Student: The target is a glutaredoxin domain-containing protein from Gammaproteobacteria, with this sequence: MFRKFLLIVAAGAIFQYWGDIKQFINPPPDFSQDHDGKVILYATAWCGYCAKARKLLDDHNIDYYEYDIEKSVEGHEQYKALGGRGVPVLLIKGQVIKGYSREKMLALIQ

The starting design is an 82-residue minibinder: DDREELIREIERFRRKLRRGEDPERIQREIIEYLKEMLRRARDEDVRLFLLVLLPMFNEAEENGMVVPFNEFFELFDLFAAQ

How does it sit?

Tutor: Every structure and binding outcome here is computed from modelled complexes, not measured. The binder's loop around residues 64 to 66 makes backbone hydrogen bonds with target V87 and Y100. Its second helix meets target W46, G48 and Y49, and its third lies along the target's N-terminal helix. Binder E59 and E71 form salt bridges with target R85 and K80, respectively.

Student: What does D45->E do to binding strength?

Tutor: Predicted strength is about unchanged. In the binder's third helix, D45 rests against target F5, while the longer glutamate only grazes target K4. The starting design remains the parent, the best design so far.

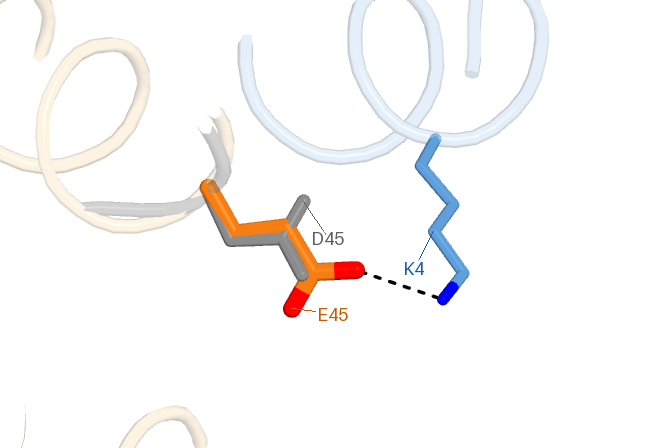
D45->E near target K4, with the old binder overlaid on the new pose, the old side chain gray, the new one orange and target residues blue. Here and below, any dashes link polar atoms that lie close in one sampled model; a bond that most other predictions lack is treated as absent in the text.

Student: Would E24->Q bind more weakly than the parent, or more strongly?

Tutor: More weakly, the prediction says. E24, in the second helix, hydrogen-bonds to the backbone of target G48 and Y49; with glutamine, the binder cannot be placed reliably. Those residues begin a helix, where exposed backbone NH groups welcome a negative charge, so neutralizing it may be the cost.

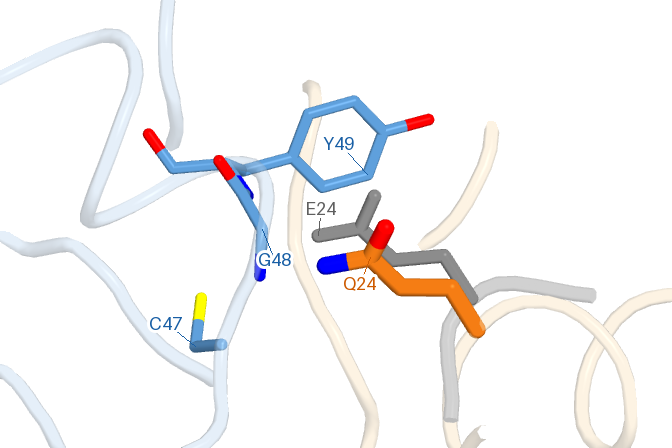
E24->Q beside target C47, G48 and Y49.

Student: Is it true that M65->Q leaves binding unaffected?

Tutor: Yes, essentially, as modelled. Both loop side chains lie against target G86, V87, K98 and G99. Glutamine adds hydrogen bonds to the backbone of target G86 and P88, while binder M56 loses target Q16. The new bonds may only repay the cost of stripping water from an amide. M65 stays.

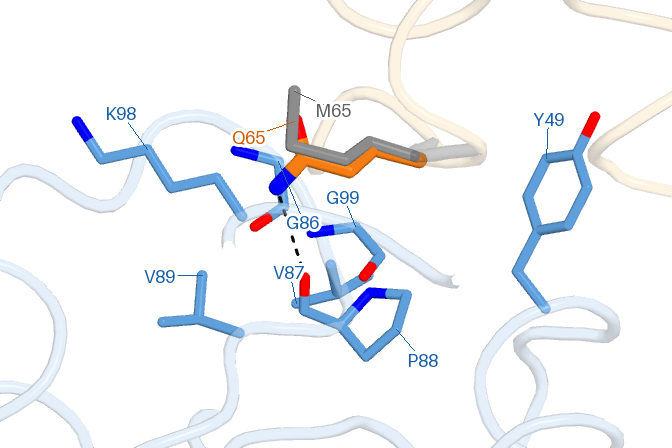
M65->Q among target G86, V87, P88, K98 and G99.

Student: Is G64->M a favourable change?

Tutor: Yes, it is predicted to be favourable. Glycine offers only a backbone hydrogen bond to target Y100. Methionine keeps it and settles against target Y49 and Y100, although binder M56 loses target Q16. A flexible, nonpolar side chain plausibly suits those aromatic rings. This becomes the parent.

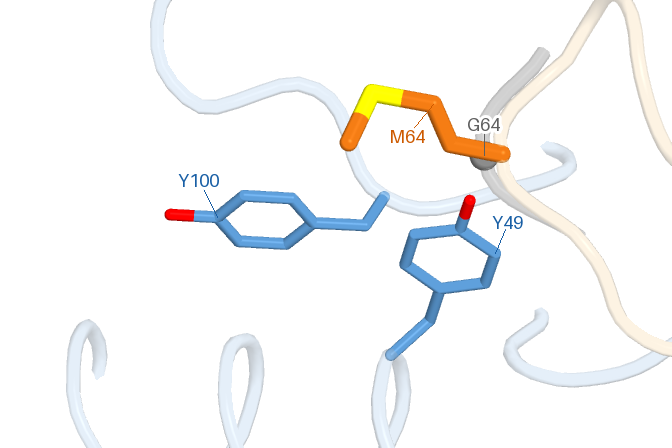
G64->M with target Y49 and Y100.

Student: Which way does affinity move with P68->V?

Tutor: Sharply downward, in the prediction. This loop proline lightly brushes target W46, I69, Y79, R85 and G86, and the valine variant has no dependable pose. Such faint contacts hardly explain the drop; proline's ring may hold the loop in shape.

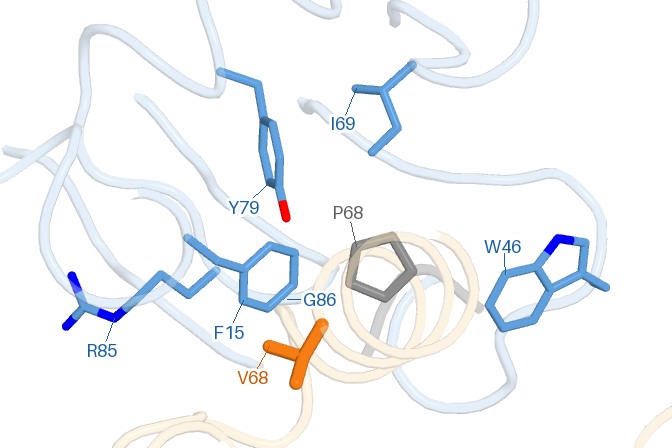
P68->V overlaid on the earlier pose, near target W46, I69, Y79 and R85.

Student: What is the impact of D45->E on the current parent?

Tutor: Predicted binding hardly changes. Here D45 has no lasting target contact, whereas glutamate forms a salt bridge with target K4 and touches F5. Exposed charge pairs compete with water, which may be why this one earns no place in the parent.

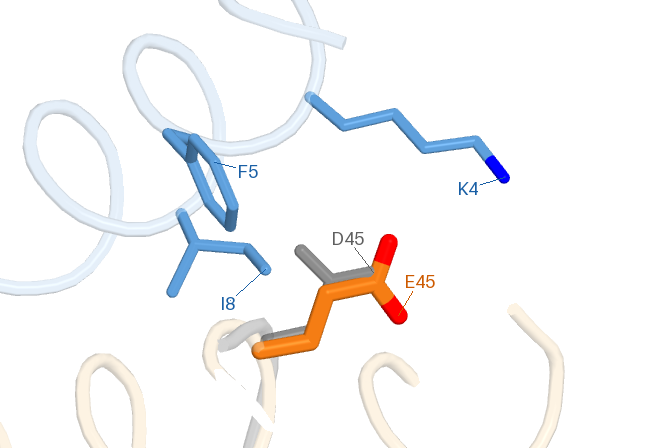
D45->E beside target K4, F5 and I8.

Student: Does E71->W bind more strongly or more weakly?

Tutor: More weakly, by prediction. In the fourth helix, E71 touches target F15, hydrogen-bonds to H76 and pairs with K80. Tryptophan instead leans on target Y79 and R85. Binder P68 gains target G86, but binder M56 and F69 lose target F15 and W46, respectively. The new packing apparently cannot replace the lost interactions.

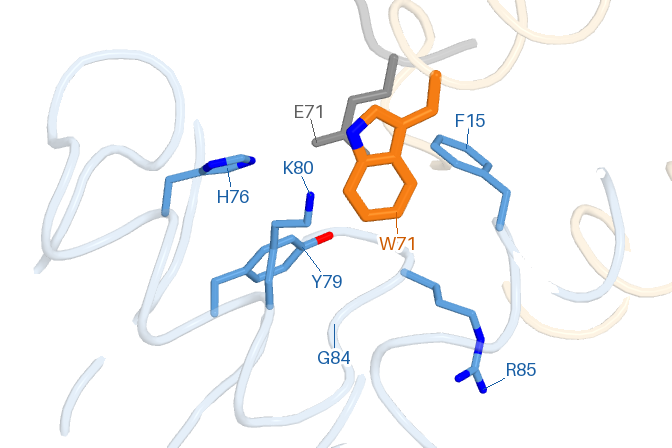
E71->W among target H76, Y79, K80 and R85.

Student: Would binding be unaffected by P68->W?

Tutor: No, predicted binding falls steeply. Proline's light touches around target W46 and R85 again give way to an uncertain placement. With both valine and tryptophan faring badly, losing proline's backbone constraint seems a likelier cause than size alone.

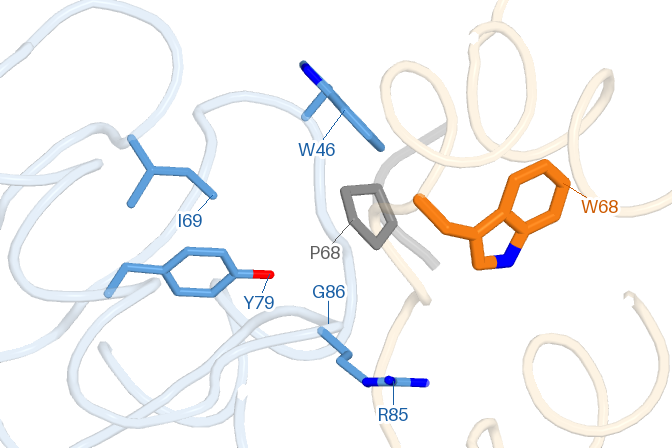
P68->W near target W46, I69, Y79 and R85.

Student: Does V52->N help?

Tutor: It is predicted to be neutral. V52, in the third helix, sits against target G12, while asparagine finds no consistent partner. Binder V66 gains target C47, and binder E59 loses a hydrogen bond to target Q16. The valine contact seems to contribute little, and the parent stands.

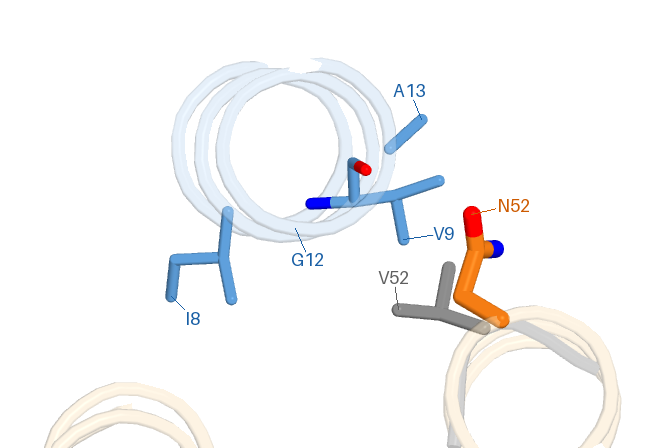
V52->N facing target V9 and G12.

Student: Where does V66->A take the affinity?

Tutor: Upward, as computed. Both residues keep the loop's backbone hydrogen bond to target V87 and touch W46, but alanine contacts target C47 in place of Y49. Binder E61 now meets and hydrogen-bonds to that tyrosine. Binder E24 trades it for target W46, and binder M56 leaves target F15. The smaller side chain probably lets the loop seat better. A66 joins M64 in the parent.

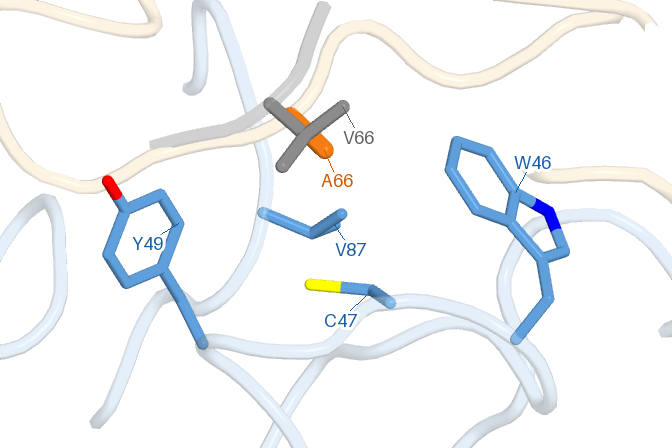
V66->A with target W46, C47, Y49 and V87.

Student: How does A66->L affect binding strength?

Tutor: Predicted strength decreases greatly. Leucine keeps alanine's contacts and adds target Y49, but the binder shifts. Its E24 moves from target W46 to G48 and Y49, and its L48 loses target F5 and V9. Alanine over valine over leucine suggests a site with little room.

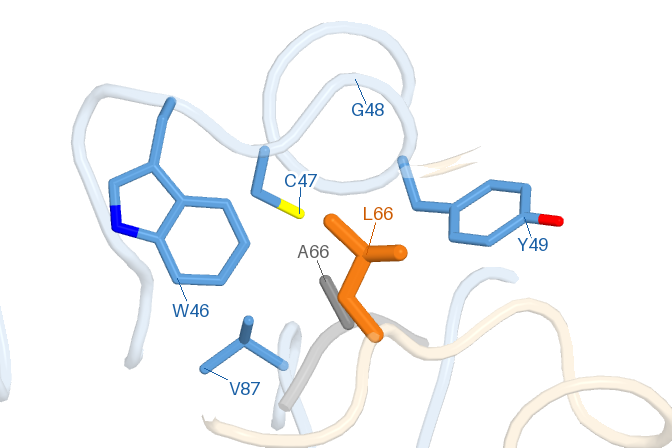
A66->L with target W46, C47, Y49 and V87.

Student: Is M64->G weaker or stronger than the parent?

Tutor: Much weaker, according to the prediction. Removing the side chain that lies against target Y49 and Y100 leaves no trustworthy pose. The starting design docks with glycine here, so the A66 version may depend more heavily on methionine.

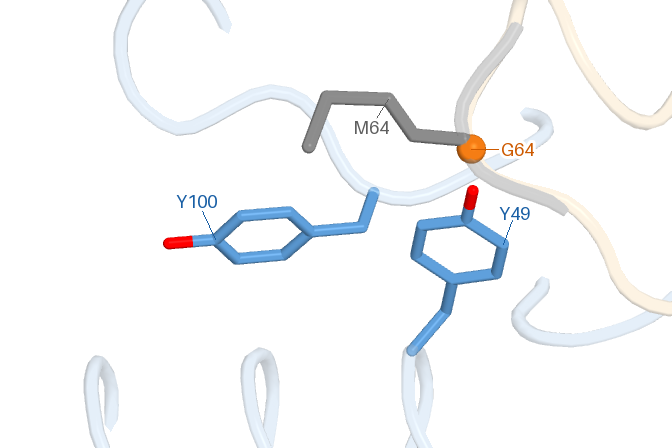
M64->G beside target Y49 and Y100.

Student: Does P23->V leave binding as it is?

Tutor: No, a large drop is predicted. Both residues touch target W46 from the second helix. Binder E61 loses target Y49, binder E24 moves from target W46 to Y49, and binder E59 and P68 gain packing against target R85. The contacts give no clear cause, though proline may set the geometry of the helix's start.

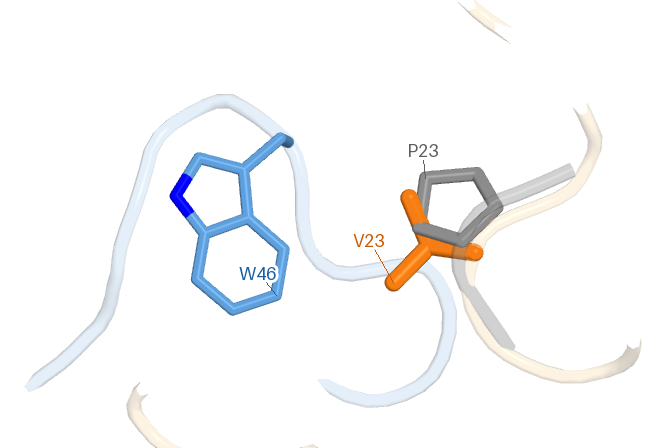
P23->V at target W46, with the old binder overlaid on the new pose.

Student: Is E61->A favourable?

Tutor: It is neither favourable nor harmful, as modelled. E61, in the third helix, packs against and hydrogen-bonds to target Y49, which alanine scarcely reaches. That bond therefore seems dispensable, and is unlikely to explain the gain from V66->A. The parent keeps E61.

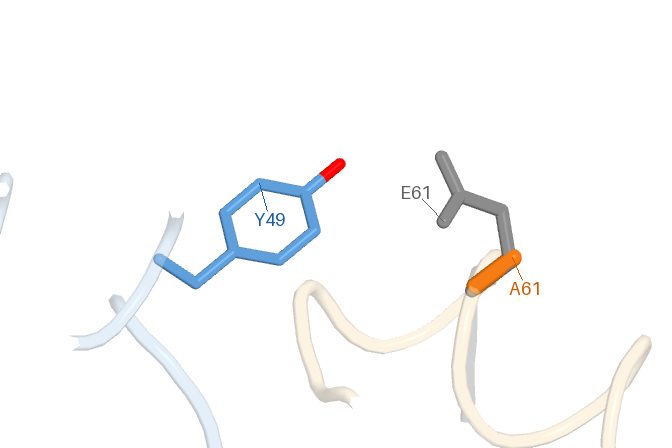
E61->A next to target Y49.

Student: In which direction does Q27->H move affinity?

Tutor: The predicted affinity goes up. Both side chains meet target W46 from the second helix, while binder E24 loses that tryptophan and binder L48 loses target V9. No new contact explains the gain, but histidine's flat ring may fit the indole better than a flexible amide does. H27 is carried forward.

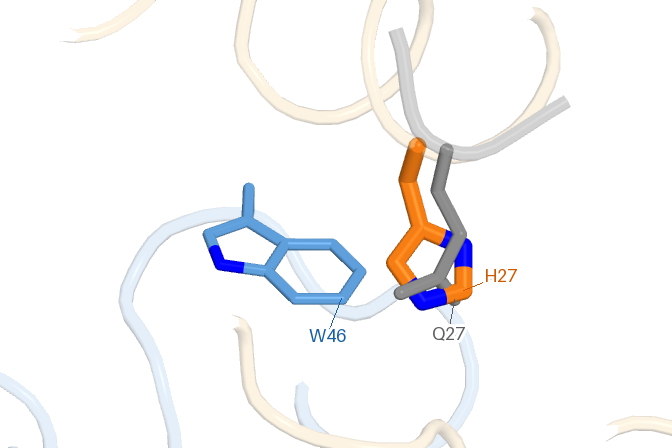
Q27->H against target W46.

Student: And what is the impact of D45->E at this step?

Tutor: Predicted strength stays about the same. D45 now forms a salt bridge with target K4, whereas glutamate just skims target M1. Across three parents, gaining or losing that bridge makes little difference. D45 stays.

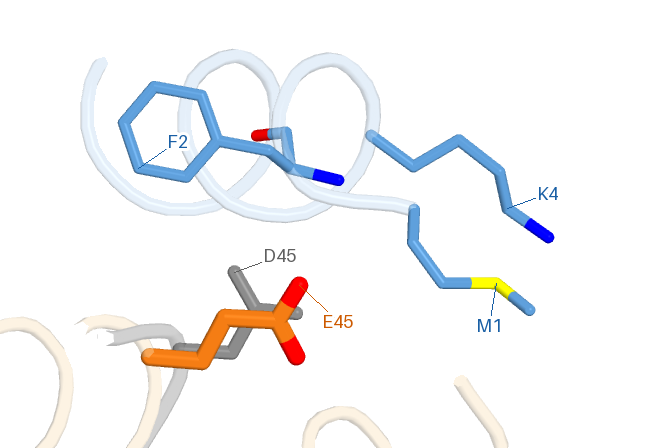
D45->E near target M1, F2 and K4.

Student: Which design comes out best overall?

Tutor: The one carrying Q27->H/G64->M/V66->A, predicted to bind far better than the start, with a confidently modelled interface: DDREELIREIERFRRKLRRGEDPERIHREIIEYLKEMLRRARDEDVRLFLLVLLPMFNEAEENMMAVPFNEFFELFDLFAAQ

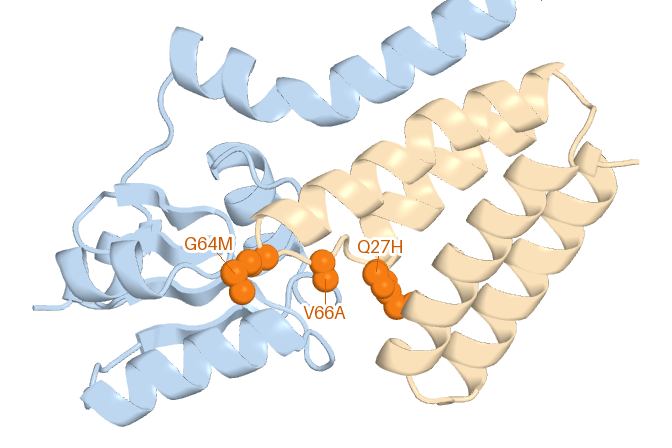
The whole final complex, with the target pale blue, the binder pale orange and side chains that differ from the start as orange spheres.

Student: So what does this target want from a binder?

Tutor: The predictions favor a loop that makes backbone hydrogen bonds with target V87 and Y100. Binder position 64 does better with methionine than glycine, covering target Y49 and Y100, while 66 prefers small alanine beside target W46. That tryptophan is also met by binder P23 and by position 27, where histidine outperforms glutamine.

They also favor keeping proline at binder 23 and 68, and glutamate at 24 and 71, though both glutamates are tested only on earlier parents and have different contacts in the final model. Binder 45, 52, 61 and 65 tolerate the substitutions tried. Avoid bulk at 66, tryptophan at 71, an empty position 64, and assuming that another hydrogen bond or salt bridge must improve predicted binding.